Researcher: The target is a phage tail assembly protein from the FCB group.

Target sequence: MEYTLIKPVTKSNGEEIKTVEIRESFTGRDVRTVCNSKGEGDAQVKLVVCATGFSDTFVDNMDARDVNAISKMVKPFFSVGEN

Starting minibinder: SPEKIVKKYIKRMRKLLKKLYKAKDDPKELEKWKKKGRKLLKEFLEFLEKNNFEPSDDQYFIVFLFKHIVDGKNAKFLLDLFADPLNFQ

The predicted pose of the binder on its target:
Amino acid sequence: MEYTLIKPVTKSNGEEIKTVEIRESFTGRDVRTVCNSKGEGDAQVKLVVCATGFSDTFVDNMDARDVNAISKMVKPFFSVGEN
Amino acid sequence: SPEKIVKKYIKRMRKLLKKLYKAKDDPKELEKWKKKGRKLLKEFLEFLEKNNFEPSDDQYFIVFLFKHIVDGKNAKFLLDLFADPLNFQ
Repeated sequence: MEYTLIKPVTKSNGEEIKTVEIRESFTGRDVRTVCNSKGEGDAQVKLVVCATGFSDTFVDNMDARDVNAISKMVKPFFSVGEN
Repeated sequence: SPEKIVKKYIKRMRKLLKKLYKAKDDPKELEKWKKKGRKLLKEFLEFLEKNNFEPSDDQYFIVFLFKHIVDGKNAKFLLDLFADPLNFQ
């Protein structure tokens, strides 16, 4: 799933990132990563790290609106759906 | 039997997770239920050790999530994230 950043992020090499690929499938390792977070805000960052494959530092410097949007987008993928 | 008692513990944890979910936006109420959850978790783990019993994978998932919610600082986020998988209706 593709998401367009509200605020593009510039890599250390000068490359600008405007869109990101968002995972739609998560593993037990991703669940463990989010569960081992150190607080509510850290949990949100960890979820976005799992969703994007970006580093913690990269996500820490993203616009908060983008972090919130990605978090909301991925919550349904932890649902069992029609079970 | 240990299996039957473990099933009852898991059922109690699921019920307490629902209480935690309903309290997630009230810090005082949330902490009240987290304290009860920590007591339940301690009792359960002591039972498992005493009886050398290993829960099933499905039961382990509930215990794992329960532990992080009652012992951690991320309960609201985890409760919101797992509300649908846990059927918090």

Modeller: Every structure and binding outcome discussed here is a computational prediction, not a measurement.

Researcher: The first trial puts Asn74Gln/Leu81Lys into the starting binder. What happens?

Modeller: Predicted binding is weaker, and the variant cannot be placed reliably on the target. The binder's loop residue Asn74 hydrogen-bonds to target Ser37 and the backbone of Cys35, while its Leu81, in helix 4, rests against target Lys75 and Phe78. Glutamine may overreach those bonds, and lysine brings a charge to a largely nonpolar contact. Either could be responsible.

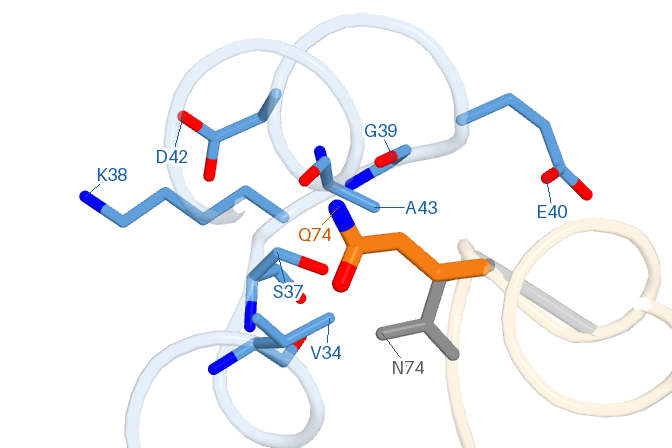
Asn74Gln, overlaid on the earlier pose near target Val34, Ser37 and Gly39, with the old side chain gray, the new one orange and target residues blue. Each close-up shows one of several predicted models, with close polar atoms joined by dashes; the description keeps to bonds found in a majority of the models.

Researcher: What about Leu81Tyr alone?

Modeller: It ranks lower than the starting design, with no dependable pose. Leucine's spot against target Lys75 and Phe78 may be unable to accommodate a large, rigid ring.

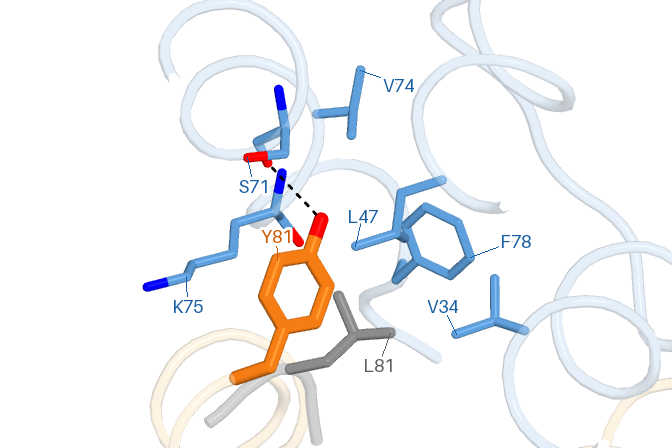
Leu81Tyr among target Leu47, Lys75 and Phe78.

Researcher: And Phe77Tyr, also in helix 4?

Modeller: The calculation disfavors it, and the binding mode becomes uncertain. Binder Phe77 nestles among target Val34, Ala43, Gln44 and Leu47. Tyrosine adds only a hydroxyl, so I infer that this mostly hydrophobic pocket lacks room or a partner for it.

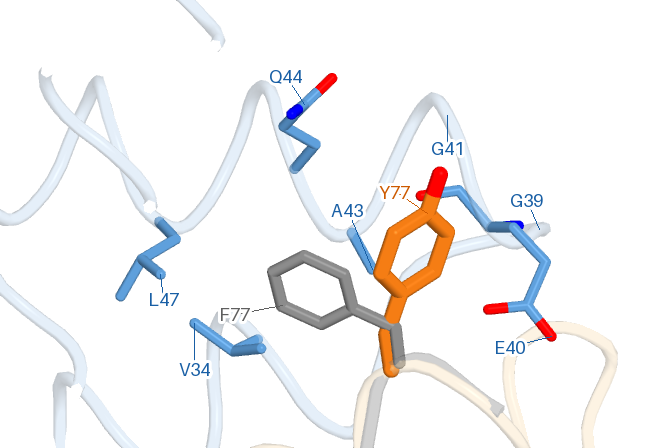
Phe77Tyr, overlaid on the earlier pose beside target Val34, Ala43, Gln44 and Leu47.

Researcher: How does Lys73Tyr/Leu78Val fare?

Modeller: That pair is predicted to impair binding and yields no trustworthy complex. Binder Lys73 only grazes the target loop around Lys38, whereas binder Leu78 lies against target Val34 and Cys35. The shorter valine may leave a gap there, though the tyrosine could also be at fault.

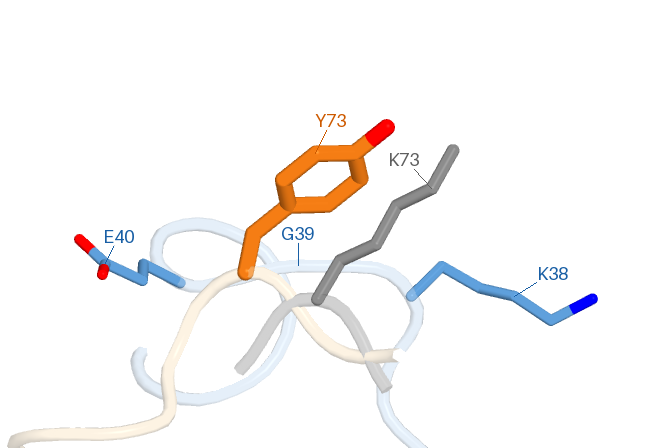
Lys73Tyr next to target Lys38, Gly39 and Glu40.

Researcher: Next is Phe64Tyr, in helix 3.

Modeller: It is predicted to improve binding and becomes the incumbent. Like phenylalanine, the tyrosine leans on target Arg32 and Cys35, and elsewhere binder Asp84 gains contact with target Lys75. A hydroxyl may suit the polar surroundings of an arginine, but no new hydrogen bond appears to confirm that explanation.

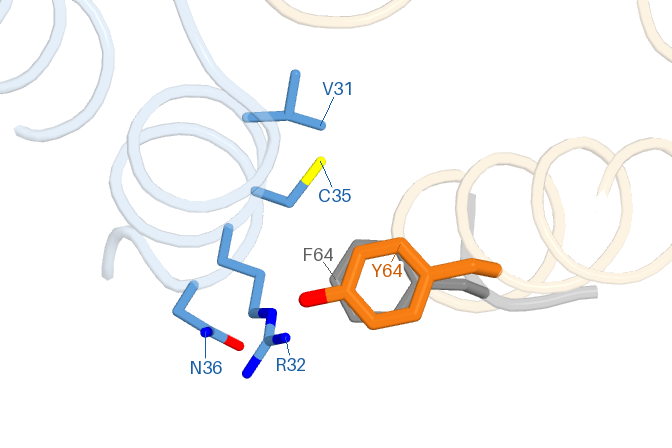
Phe64Tyr with target Val31, Arg32, Cys35 and Asn36.

Researcher: With Tyr64 in place, what does Lys73Ser/Asn74Leu do?

Modeller: Predicted binding is much weaker, and no pose is convincing. Leucine has about the size of the binder's Asn74 but cannot make its side-chain hydrogen bonds around target Cys35 and Ser37. That seems likelier to matter than losing the peripheral lysine, although the mutations are not separated.

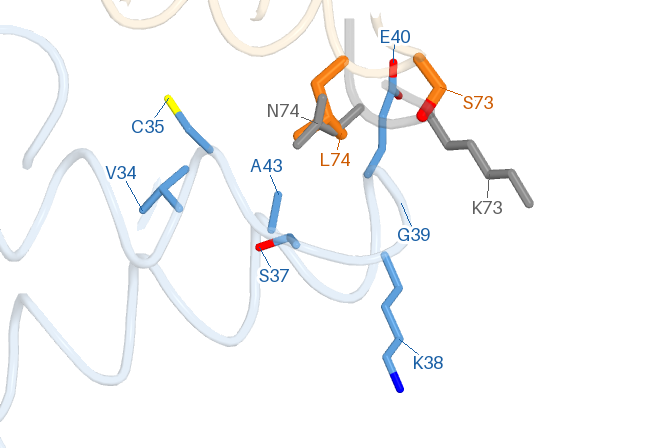
Lys73Ser/Asn74Leu near target Cys35, Ser37, Lys38 and Gly39.

Researcher: What about Ala75Leu/Gln89Glu?

Modeller: It ranks far lower, without a reliable placement. Binder Ala75, at the start of helix 4, hydrogen-bonds through its backbone to target Glu40, and a bulkier side chain could disturb that close approach. The binder's terminal Gln89 merely brushes target Gly81, though its replacement's negative charge may also contribute.

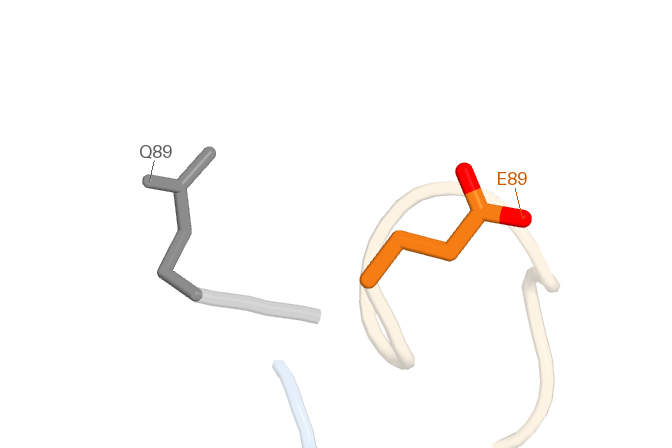
Gln89Glu, overlaid on the earlier pose, with no target residue near enough to draw.

Researcher: And Asn74Phe/Phe77Asn, which swaps two binder residues?

Modeller: The swap is strongly disfavored by the calculation, leaving the pose unresolved. A nonpolar ring replaces the amide that bonds to target Ser37, and a small polar amide replaces the ring beside target Val34 and Leu47. Both sites plausibly receive the opposite of the chemistry they need.

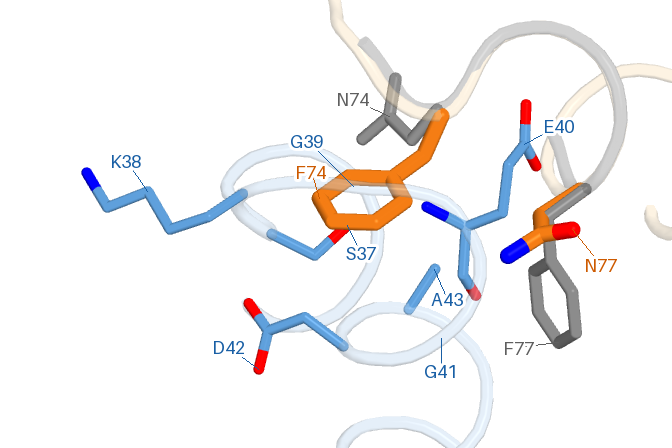
Asn74Phe/Phe77Asn, overlaid on the earlier pose near target Ser37, Gly39, Glu40 and Ala43.

Researcher: How does Lys73Pro/Phe88Ile compare with the incumbent?

Modeller: It is predicted to strengthen binding greatly, so both mutations carry forward. Pro73 settles against target Lys38 and Gly39, which lysine only skimmed. Proline may stiffen the binder's loop, and it removes a positive charge near that target lysine. Near the binder's end, Ile88 gives up phenylalanine's contacts with target Val80 and Glu82. Binder Phe61 and Phe82 also leave target Val80, while binder Asp84 trades target Lys75 for a hydrogen bond to Ser79, and binder Pro85 gains contact with target Phe78 and Ser79. With so much shifting, neither mutation can take sole credit.

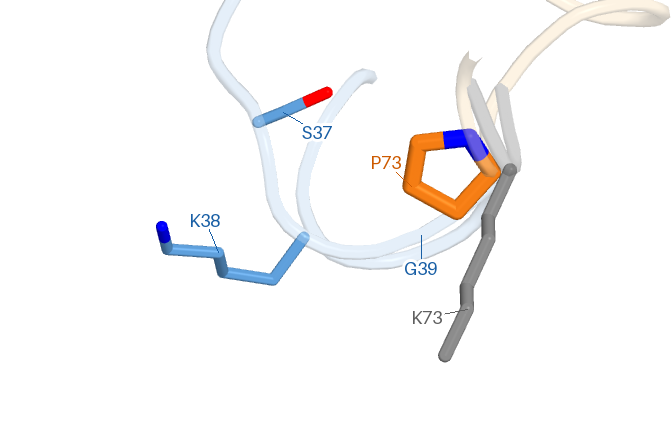
Lys73Pro beside target Ser37, Lys38 and Gly39.

Researcher: From there, what does His68Phe/Leu81Met give?

Modeller: Much weaker predicted binding, with no credible docking arrangement. Binder His68, in helix 3, touches target Cys35 and hydrogen-bonds to its backbone, a bond phenylalanine cannot make. Methionine stays hydrophobic but may fit less snugly than binder Leu81 among target Leu47, Lys75 and Phe78. Their effects cannot be told apart.

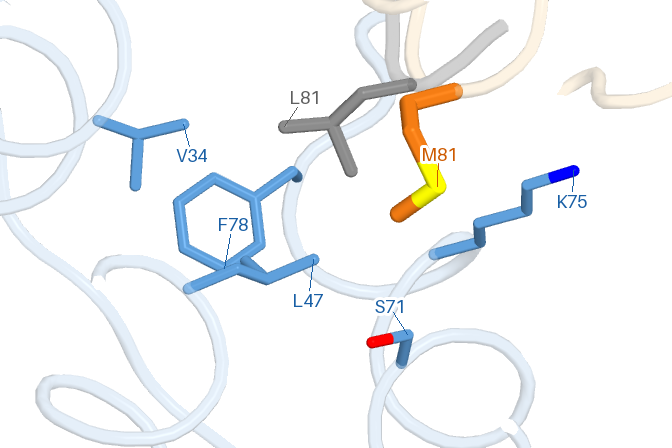
Leu81Met among target Val34, Leu47, Lys75 and Phe78.

Researcher: What does Leu81Tyr do in this newer background?

Modeller: It ranks far below the incumbent, again lacking a dependable pose. Seeing this in two backgrounds supports the inference that the site beside target Leu47, Lys75 and Phe78 is selective about shape.

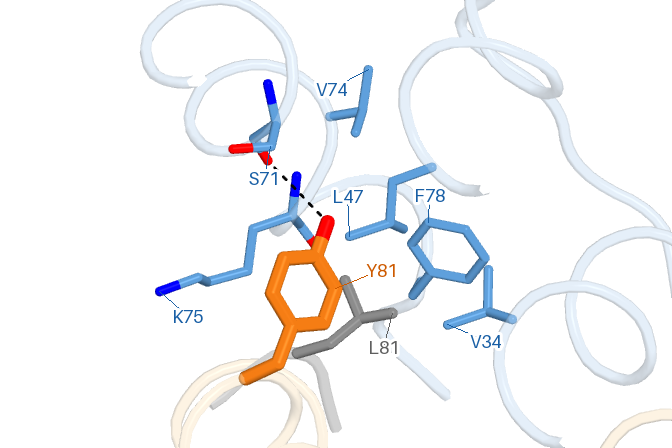
Leu81Tyr with target Leu47, Val74, Lys75 and Phe78.

Researcher: Next comes Lys76Leu/Pro85Ala, both in helix 4.

Modeller: The calculation favors this pair, making it the new incumbent. Leu76 keeps lysine's backbone hydrogen bond to target Glu40 and adds packing against that residue, presumably along its carbon chain. Ala85 retains contact with target Ser79 but loses target Phe78, and binder Asp80 gains a salt bridge to target Lys75. Alanine may let the helix sit more comfortably than proline does, but either mutation could supply the gain.

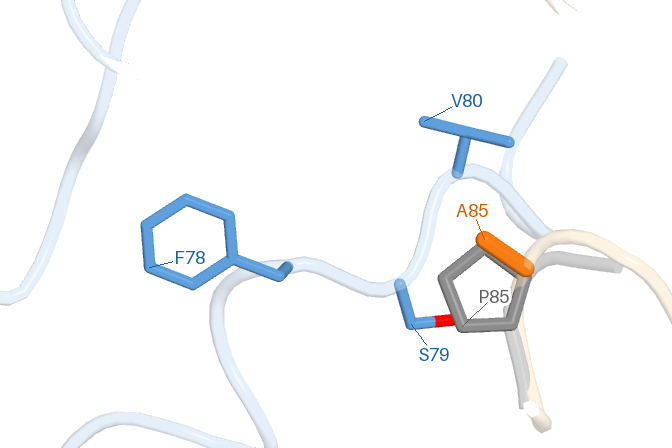
Pro85Ala near target Phe78, Ser79 and Val80.

Researcher: And Asp58Asn/Leu86Phe?

Modeller: It is predicted to weaken binding. Neither binder position, in helices 3 and 4 respectively, has lasting contact with the target before or after, so the contacts do not explain the result.

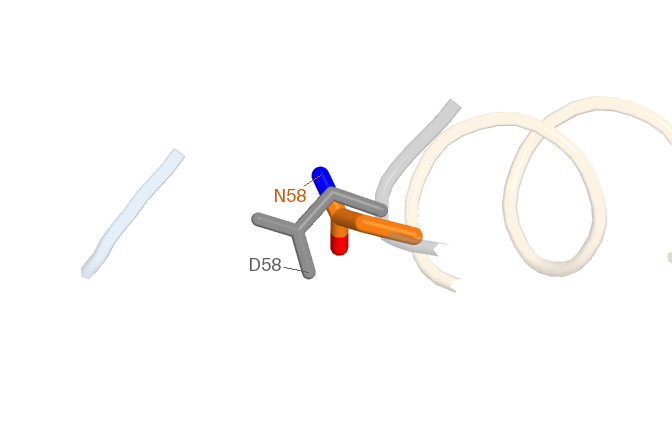
Asp58Asn, with no target residue within drawing distance.

Researcher: What if the pair is Asp58Asn/Phe61Gln instead?

Modeller: Predicted binding is essentially unchanged, and the incumbent stays. Binder Asn58 just brushes target Glu82 and Asn83, while binder position 61 makes no persistent contact with either side chain. This hints that Leu86Phe caused the previous drop, unless Gln61 compensates here.

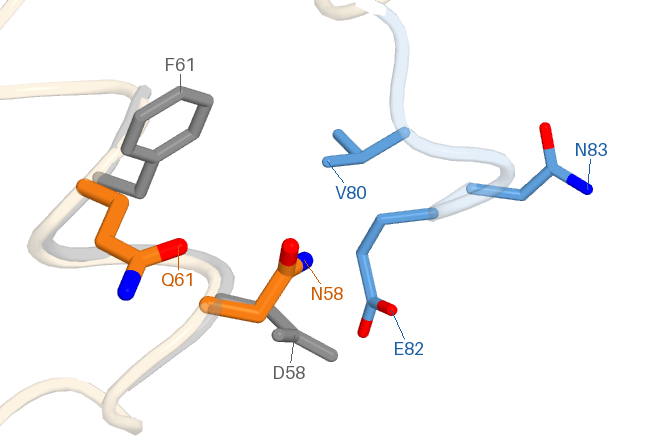
Asp58Asn/Phe61Gln near target Val80, Glu82 and Asn83.

Researcher: How about Tyr64Thr/Leu76Gln?

Modeller: The variant ranks much lower. Threonine loses the ring's contacts with target Arg32 and Cys35, and glutamine keeps the backbone bond to target Glu40 without leucine's packing. Binder Asn74 also loses a hydrogen bond to the backbone of target Val34, and binder Asp80 loses its salt bridge. Reduced packing at both sites may loosen the wider interface.

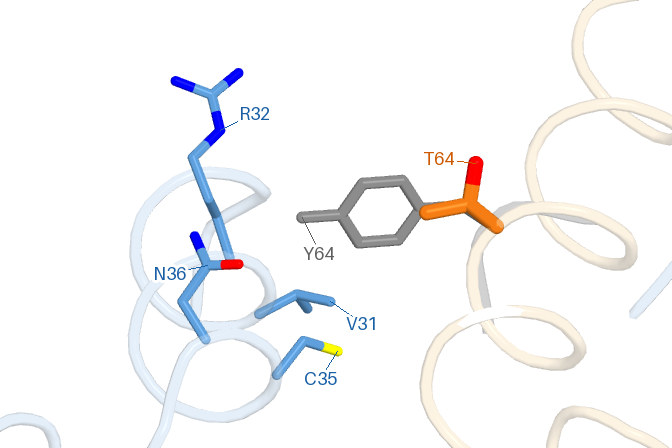
Tyr64Thr with target Val31, Arg32, Cys35 and Asn36.

Researcher: What happens with Pro73Ser/Leu78Ile?

Modeller: It is predicted to impair binding severely. Ser73 hydrogen-bonds to the backbone of target Gly39 but gives up proline's fit against Lys38 and Gly39. Binder Ile78 still meets target Cys35 but no longer reaches Val34. The new bond apparently cannot offset the lost packing, whichever loss matters more.

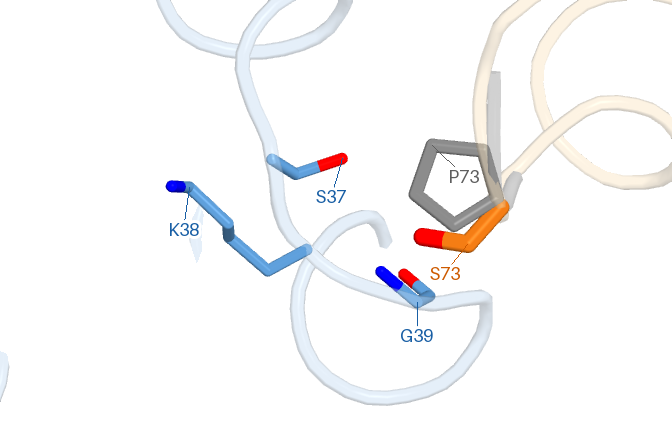
Pro73Ser beside target Ser37, Lys38 and Gly39.

Researcher: And Leu81Ile by itself?

Modeller: It is disfavored by the calculation. Isoleucine touches the same target residues, Leu47, Lys75 and Phe78, so the contacts alone offer no explanation. Branching next to the backbone may fit the site, or the binder's helix, less well than leucine's shape.

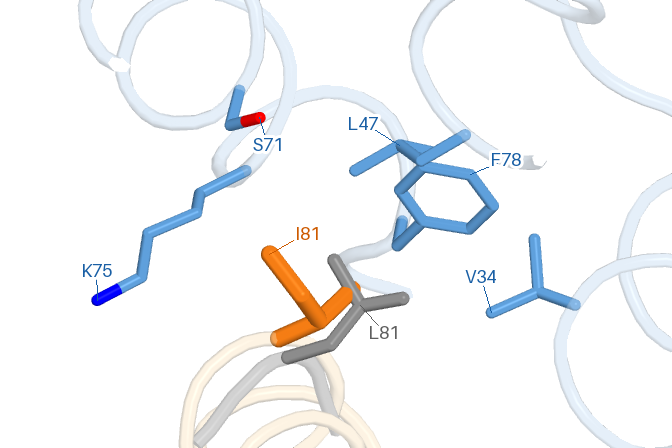
Leu81Ile among target Leu47, Lys75 and Phe78.

Researcher: What does Ala75Val/Leu81Thr do?

Modeller: Predicted binding is far weaker. Binder Thr81 reaches only target Phe78, losing Leu47 and Lys75, so it is probably too small and polar. Binder Val75 keeps the backbone bond to target Glu40, but neighboring Asn74 loses its bond to target Val34. Binder Phe61 gains contact with target Val31, evidently without making up the difference. Either mutation may contribute.

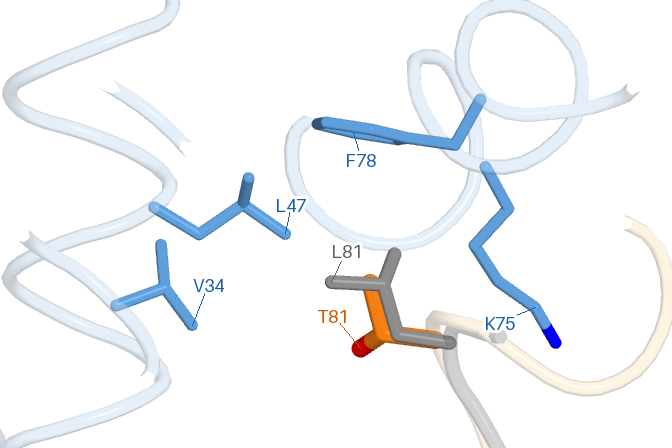
Leu81Thr with target Val34, Leu47, Lys75 and Phe78.

Researcher: And Asn74Ala/Phe77Met?

Modeller: That ranks lower than the incumbent. Binder Ala74 touches target Gly39 and Glu40 but forfeits the hydrogen bonds to Ser37 and the backbone of Val34 and Cys35. Binder Met77 keeps the backbone bond to target Glu40 and contacts with Ala43, Gln44 and Leu47, yet misses Val34. Both look like partial substitutes.

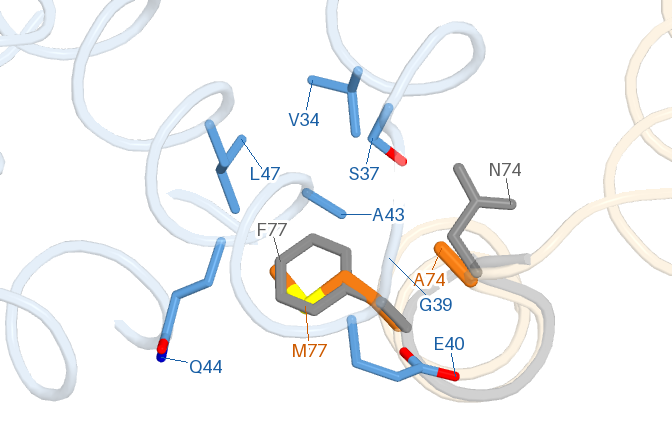
Asn74Ala/Phe77Met among target Val34, Ser37, Glu40, Ala43 and Leu47.

Researcher: Which design comes out best overall?

Modeller: The one carrying Phe64Tyr/Lys73Pro/Lys76Leu/Pro85Ala/Phe88Ile. It ranks far higher than the start, and its interface is predicted with confidence.

Final sequence: SPEKIVKKYIKRMRKLLKKLYKAKDDPKELEKWKKKGRKLLKEFLEFLEKNNFEPSDDQYFIVYLFKHIVDGPNALFLLDLFADALNIQ

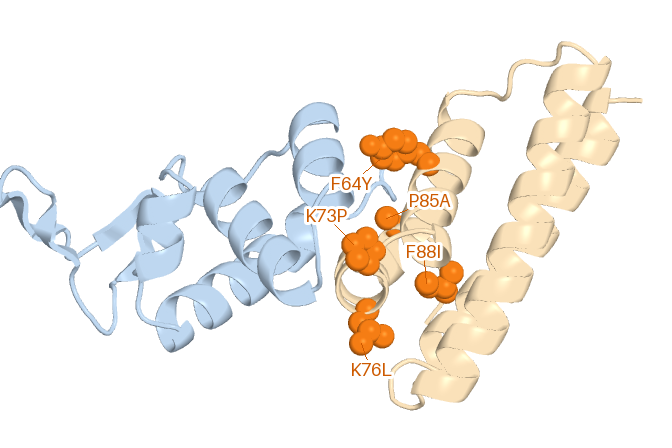
The final complex, with the target pale blue, the binder pale orange and side chains that differ from the start as orange spheres.

Researcher: So what does this target want from a binder?

Modeller: The predictions favor closely fitted hydrophobic side chains along helix 4. Binder Phe77 fills the pocket of target Val34, Ala43, Gln44 and Leu47, and binder Leu78 covers target Val34 and Cys35. Binder Leu81 meets target Leu47, Lys75 and Phe78, while binder Phe82, never varied, meets target Val31 and Phe78.

They also favor polar anchors: binder His68 and Asn74 bonding to the target backbone around Cys35, the binder backbone at positions 75 to 77 bonding to target Glu40, and binder Asp80 pairing with target Lys75. At binder position 64 they prefer tyrosine against target Arg32 and Cys35. Binder Pro73 with Ile88, and Leu76 with Ala85, are supported as pairs.

The calculations argue against tyrosine at binder position 77 and against tyrosine or even isoleucine at 81. With less certainty, because the mutations came in pairs, they discourage replacing the binder's His68 or Asn74, enlarging its Ala75, shrinking its Tyr64, or putting valine or isoleucine in place of its Leu78.